The target was a SpoIIAA-like protein from Ohtaekwangia.

Target sequence: MNQHPTTIRLHTQEIGTLDYDPSVPCIIATHIGYILDEEFRDFLNLGLKFLIEKKKTHGKIAWLVDASQLEANLSEEWAVRDWNPRALAEGIQHVAFVLPSDVFGKIPVQNYVDLNEQNQSSAKMVTAIFEDIESAKEWLRESLRNF

Starting minibinder: MSEEEKERKRERKKENRKKQLLMEEKRKEGKKYLKKLGEDNIPEEAIEKLRESFRAQNKAPEYEGLIDEAYDLFEEAVDVIKEAANA

The predicted pose of the binder on its target:
């Protein structure tokens, strides 16, 4: 028996997809392949637009990054320095990662987490890493209930 | 920003993209050797070179020359993996 997905596709391109899951609620950013820095930044900015839009429905919303098919290059320093403050200003504070399968993809994800944890601001992203998307969603549901 | 600064930024973006595509091809080569070696057996030297490469890649849009450093480090890391896989 197939599970009926609760997700709604918002955007599709070669380097990834953006999906909305109202059951969490979250926007799911699926990264696919080797993503060049300009394309990555544009993709994240589009994702932030959807986060802000869907937050209006729920009052709170999370960011789920499915990096299981990611091969490299997240622009993680830019994300922490530029993207995160804009998301935090909108009240978007929770990020879960589904871990890439190899070292080439894992390093950018771990760099993001490390840079975010070095941030001593009281307004920083609350992050966690998971091996599968359902575990990530459950953590986000619990985190948002307590938020 | 002057027109000259805008043109330098545009040319840097072009060079950065070219080098990143070359690193993508090197990554594909490296994955073949990773499969042979096993991810748990990656030499720490290769991991450190990859970390340095990604750090340089993150800064390359803002600083000239960092993409070349990132490329060199990336290639070195893949070579270390290749040597370990063939040992």
């Amino acid at each position: 028996m197939n599970q009926h997905p609760t997700t709604i596709r918002l955007h599709t391109q070669e380097i990834g997809t953006l999906d909305y899951d109202p059951s969490v609620p979250c926007i799911i950013a699926t990264h696919i392949g080797y993503i060049l820095d300009e394309e990555f930044r544009d993709f994240l900015n589009l994702g932030l637009k959807f986060l802000i839009e869907k937050k209006k429905t729920h009052g709170k919303i999370a960011w789920l990054v499915d990096a299981s098919q990611l091969e490299a290059n997240l622009s993680e320093e830019w994300a922490v320095r530029d993207w995160n403050p804009r998301a935090l200003a909108e009240g978007i504070q929770h990020v879960a990662f589904v871990l890439p399968s190899d070292v080439f993809g894992k390093i950018p994800v771990q760099n993001y987490v490390d840079l975010n944890e070095q941030n001593q601001s009281s307004a920083k992203m609350v992050t966690a890493i998971f091996e599968d998307i359902e575990s990530a969603k459950e953590w986000l549901r619990e985190s948002l209930r307590n938020f | 920003m002057s027109e000259e600064e805008k043109e330098r930024k545009r040319e840097r973006k072009k060079e950065n993209r070219k080098k990143q595509l070359l690193m993508e091809e090197k990554r594909k080569e490296g994955k073949k050797y990773l499969k042979k070696l096993g991810e748990d057996n990656i030499p720490e030297e290769a991991i450190e070179k990859l970390r340095e490469s990604f750090r340089a890649q993150n800064k390359a849009p803002e600083y000239e020359g960092l993409i070349d450093e990132a490329y060199d480090l990336f290639e070195e890391a893949v070579d270390v993996i290749k040597e370990a896989a063939n040992a």

All structures and binding outcomes here were computational predictions, and none was measured.

The first variant swapped E to V at position 39, in a binder loop, where the glutamate had touched target D102 and hydrogen-bonded to the V103 backbone. It came out behind in the prediction, leaving the starting design as the incumbent. Valine made no lasting contact, probably because its side chain cannot accept a hydrogen bond.

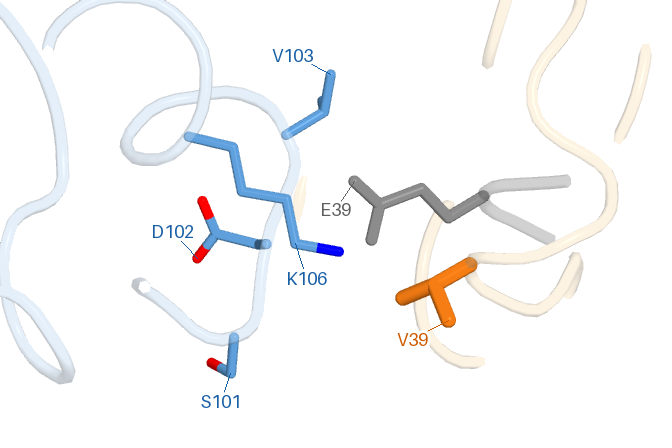
E to V at position 39 near target D102, V103 and K106, with the old side chain gray, the new one orange and target residues blue. Here and below, any dashes link polar atoms that lie close in one sampled model; the description keeps to bonds found in a majority of the models.

The same contacts were at stake with E to G at position 39. This variant also underperformed in silico. Glycine did not engage the target, again suggesting that the glutamate's carboxylate helped anchor the loop.

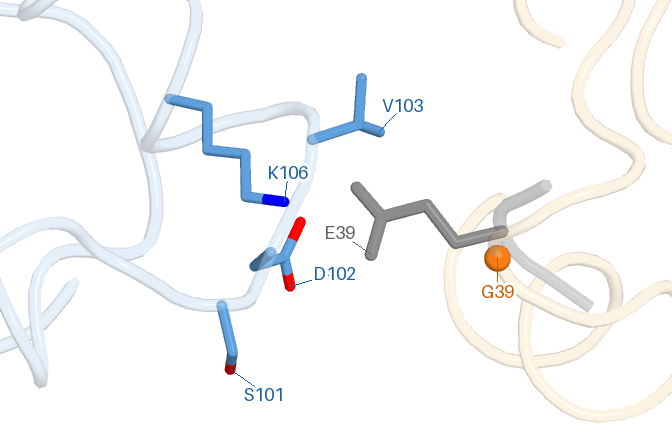
E to G at position 39 near target D102, V103 and K106.

In binder helix 3, V to W at position 78 replaced a residue with no consistent target partner. The modelled interface deteriorated sharply. Tryptophan reached target F104, but binder K31 lost both that ring and its salt bridge to target D102, so the bulky indole may have crowded the site.

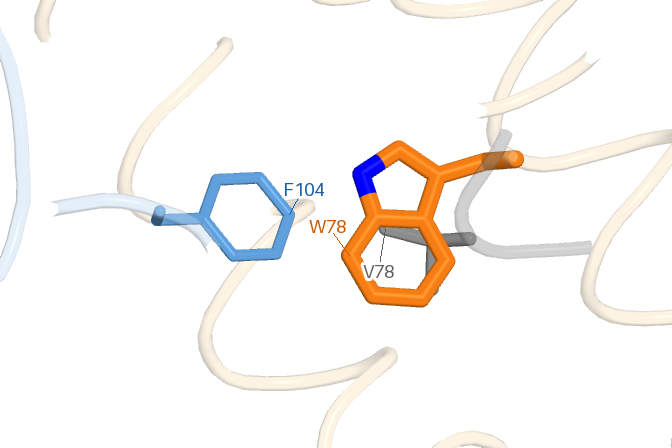
V to W at position 78 beside target F104.

I to V at position 47 shortened a helix 2 side chain that had only grazed target I107. The prediction was about level, and the incumbent stayed. Valine settled against I107, while gains and losses elsewhere appeared to cancel.

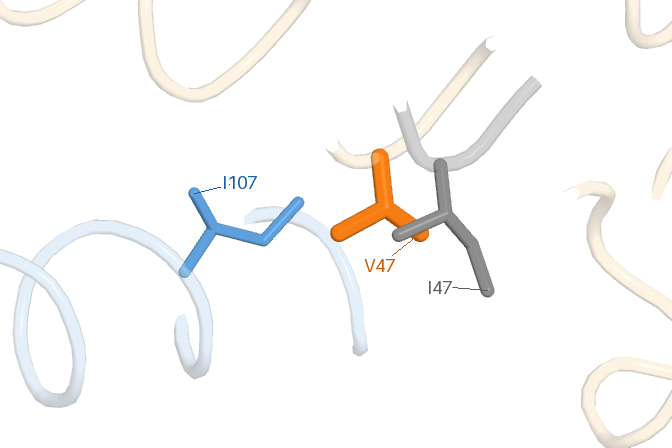
I to V at position 47 beside target I107.

One variant combined R to E at position 27 with F to Q at position 54. In helix 1, R27 had salt-bridged target E71 and touched F104; in helix 2, F54 had covered target A72, I107 and P108. The pair was inferior by the score. E27 put a negative charge near target E71, while Q54 hydrogen-bonded to target E76 and kept I107 but lost A72 and P108. Repulsion and reduced hydrophobic contact could both have contributed.

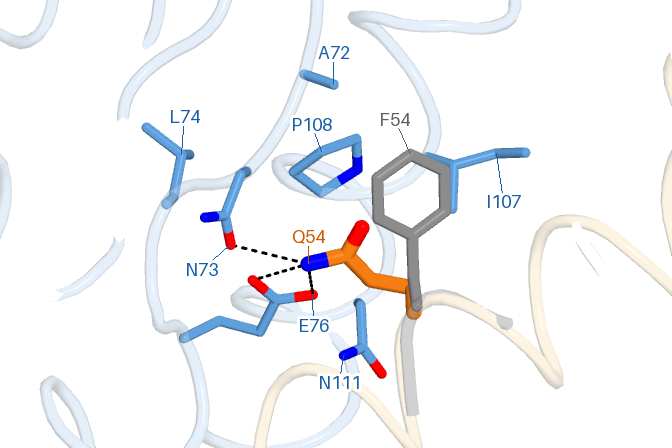
F to Q at position 54 among target A72, E76, I107 and P108.

F to G at position 74 removed a helix 3 ring that had rested against target F104. This variant fell far behind in the prediction, and could not be placed reliably on the target. Glycine probably left a cavity and may have loosened the helix.

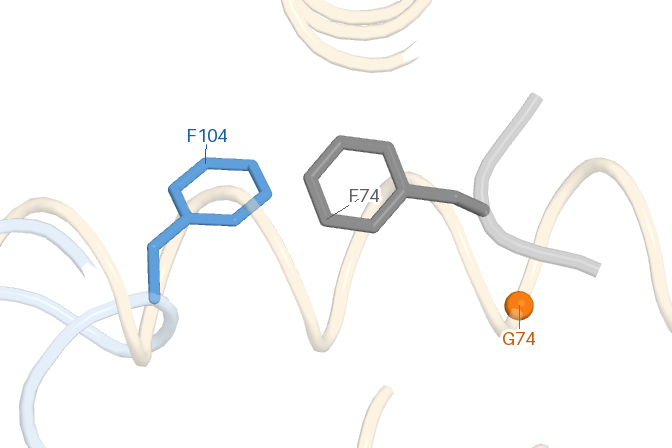
F to G at position 74 near target F104, with the variant laid onto the incumbent's pose.

Next came R to K at both positions 17 and 27. Binder R17 had contacted target L36 and paired with target E39, while R27 had engaged target E71 and F104. The variant underperformed in silico. K17 only brushed L36, and K27 kept F104 alone. Both salt bridges vanished despite the conserved charge, suggesting that arginine's reach mattered at one or both sites.

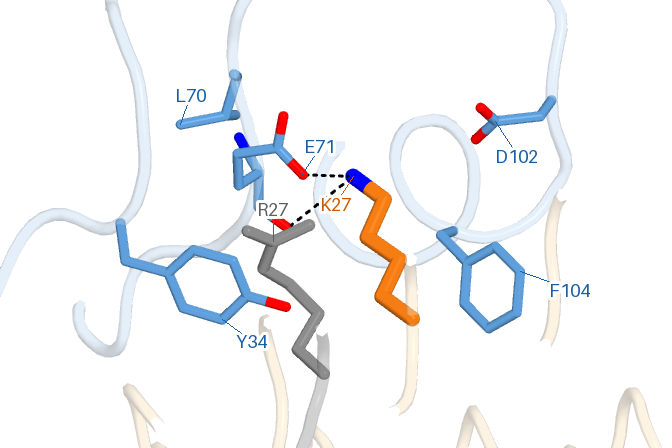
R to K at position 27 near target Y34, E71 and F104.

F to L at position 74 exchanged the ring beside target F104 for a smaller aliphatic group. By the score, it was far inferior. Leucine scarcely reached F104, and binder R27 lost its hold on target E71. Hydrophobicity without the ring's size and shape seemed insufficient.

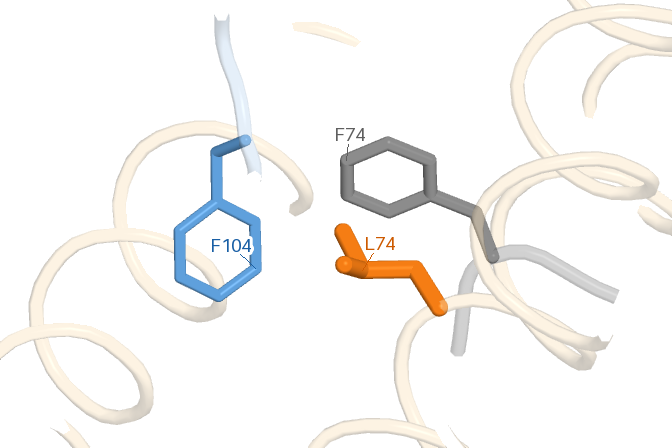
F to L at position 74 beside target F104.

E to K at position 24 reversed the charge of a helix 1 residue lying against target Y34. The variant came out ahead in the prediction and became the incumbent. Lysine kept that contact, binder M23 joined it, and binder K31 reached target E71, although a backbone hydrogen bond between binder Q20 and Y34 disappeared. A positive charge may have better suited a neighbourhood that included target E14.

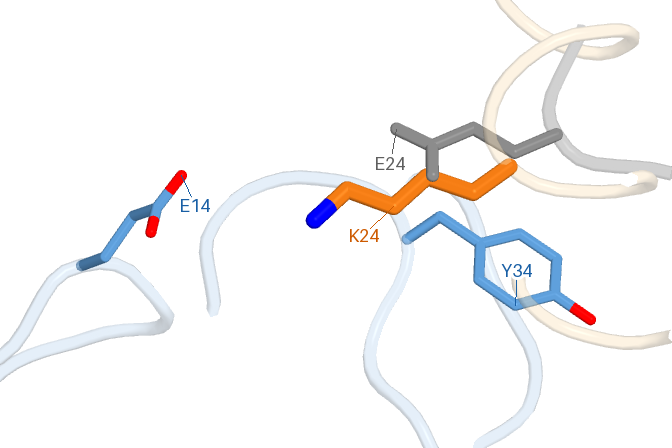
E to K at position 24 near target E14 and Y34.

P to G at position 61 altered a helix 2 residue in faint contact with target D37 and R41. The score hardly moved, and proline was retained. Glycine found no regular partner, but there had apparently been little to lose.

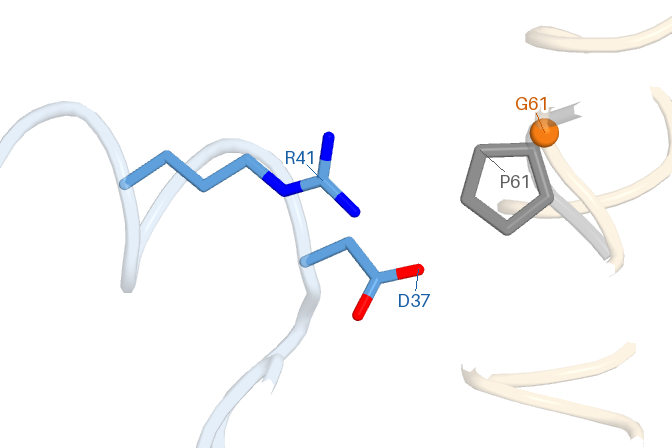
P to G at position 61 near target D37 and R41.

Also in helix 2, N to S at position 58 replaced an amide that had hydrogen-bonded to target E76 and the backbones of E76 and E77. The modelled interface improved, and the swap was carried forward. Serine kept the E77 backbone bond, touched target S75 and made a backbone hydrogen bond with target R41. Binder P61 now met target D37 and R41, and binder E39 paired with target K106. The smaller residue may have let the helix sit closer.

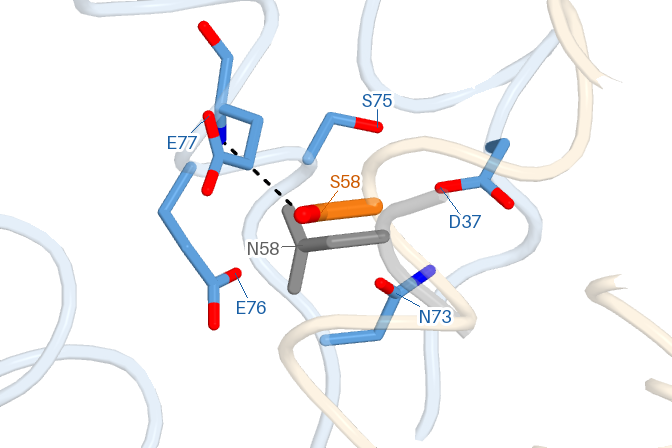
N to S at position 58 near target S75, E76 and E77.

Q to K at position 20 changed a helix 1 residue that had lain against target Y34 and L36 and hydrogen-bonded to both the side chain and backbone of D37. It underperformed the incumbent in silico. Lysine gained a salt bridge to D37 and a backbone hydrogen bond with Y34, but binder L21 and M23 lost their contacts. Glutamine, which can both donate and accept hydrogen bonds, probably fitted better.

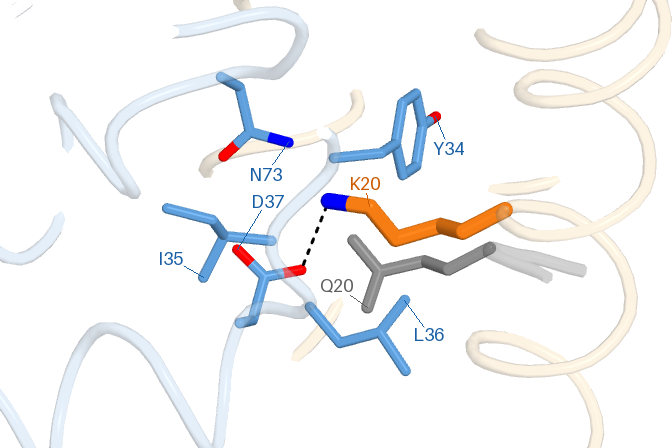
Q to K at position 20 near target Y34, L36 and D37.

Farther along helix 1, K to R at position 31 replaced a lysine that had touched target E71 and F104 and salt-bridged D102. The result was roughly a tie in the prediction, so lysine stayed. Arginine kept only the salt bridge, while binder R27 formed another to D102, perhaps compensating.

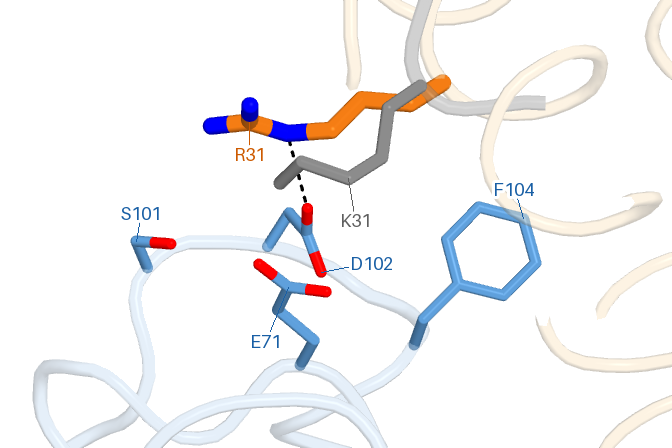
K to R at position 31 near target E71, D102 and F104.

I to V at position 42 was paired with I to K at position 47. The loop residue I42 had contacted target V103, and I47 had skimmed target I107. This variant was superior by the score and took over as incumbent. Both new residues lay against V103; binder K13 gained a salt bridge to target E38, and binder S58 a hydrogen bond to target E76. Lysine's long hydrocarbon stem may have helped cover V103, but neither swap was tested alone.

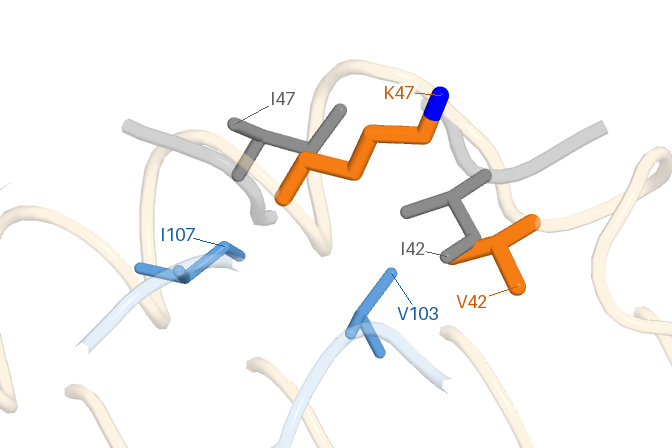
I to V at position 42 and I to K at position 47 near target V103 and I107.

Another variant joined R to Y at position 55 with S to E at position 58. R55 had lightly touched target E76, N111 and D114, while S58 had contacted target S75 and bonded to E76. The modelled interface deteriorated greatly. Y55 met target L115, and E58 made hydrogen bonds to the target backbone but sat close to the acidic E76 and E77. Binder Q20 also lost its hydrogen bonds. Charge repulsion was a plausible cause, though the tyrosine's share could not be separated.

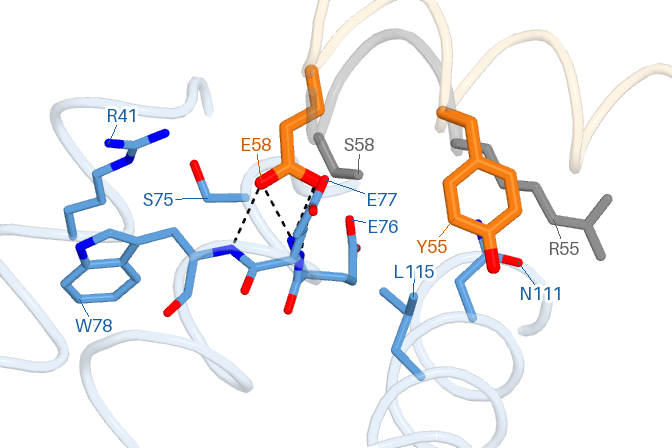
R to Y at position 55 and S to E at position 58 near target E76, E77 and L115.

F to W at position 54 came with F to Y at position 74. F54 had nestled among target A72, N73, F104, I107 and P108, and F74 had adjoined target F104. Together they came out behind in the prediction. W54 traded F104 for target Y34 and added a backbone hydrogen bond with N73, Y74 kept F104, and binder Q20 lost bonds to target Y34 and D37. Extra bulk at either site may have shifted the fit.

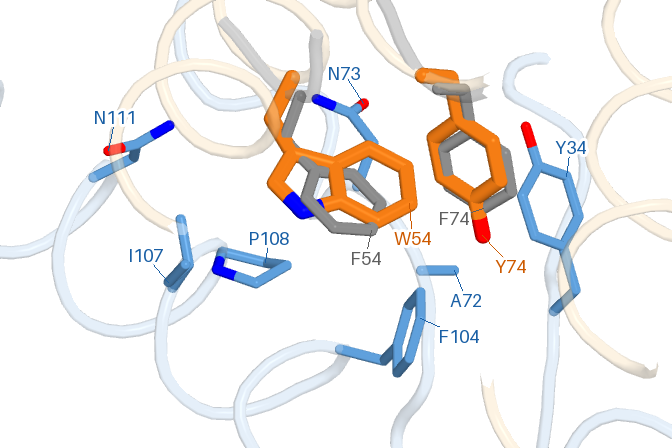
F to W at position 54 and F to Y at position 74 among target Y34, N73, F104 and I107.

F to Y at position 54 added a hydroxyl to the ring in that same largely hydrophobic patch. It performed on a par with the incumbent in silico and was not kept. Tyrosine preserved the ring's contacts and hydrogen-bonded to the backbones of target E71 and F104, possibly just repaying the cost of burying a polar group.

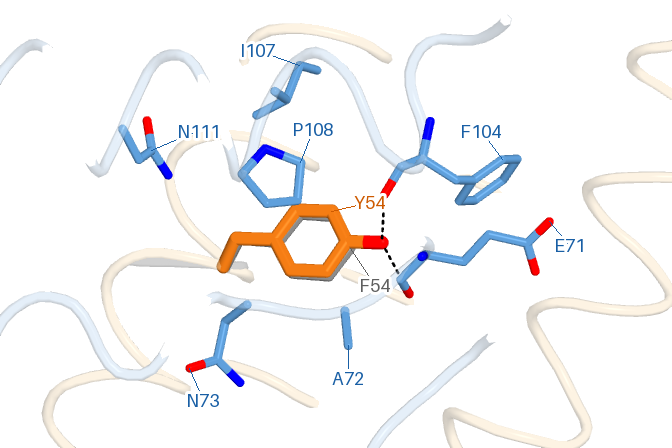
F to Y at position 54 among target E71, A72, F104, I107 and P108.

The best design overall carried E to K at position 24, I to V at position 42, I to K at position 47 and N to S at position 58. It came out far ahead of the start in the prediction, with a confidently modelled interface.

Final sequence: MSEEEKERKRERKKENRKKQLLMKEKRKEGKKYLKKLGEDNVPEEAKEKLRESFRAQSKAPEYEGLIDEAYDLFEEAVDVIKEAANA

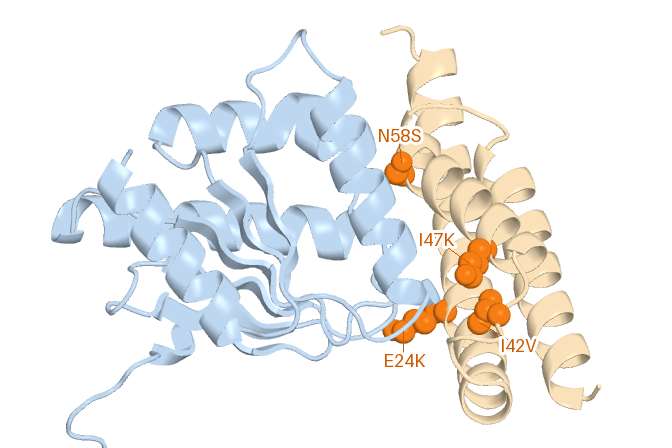
The final complex, with the target pale blue, the binder pale orange and side chains that differ from the start as orange spheres.

The predictions favored a hydrophobic centre around target V103, F104, I107 and P108, supplied by binder L50, phenylalanine or tyrosine at 54, and phenylalanine at 74, with V42 and K47 together at its edge. Around it they favored binder R27 and a positive residue at 31 facing target E71 and D102, and binder E39 bonding to the target V103 backbone. Binder R17, Q20 and K24 suited the target stretch from Y34 to D37, and a small, neutral serine at 58 suited target S75 to E77. They disfavored shrinking binder F74, placing tryptophan at 78 or lysine at 20, and removing the carboxylate at 39. On the less certain evidence of paired swaps, they also argued against acidic side chains facing target E71, E76 or E77.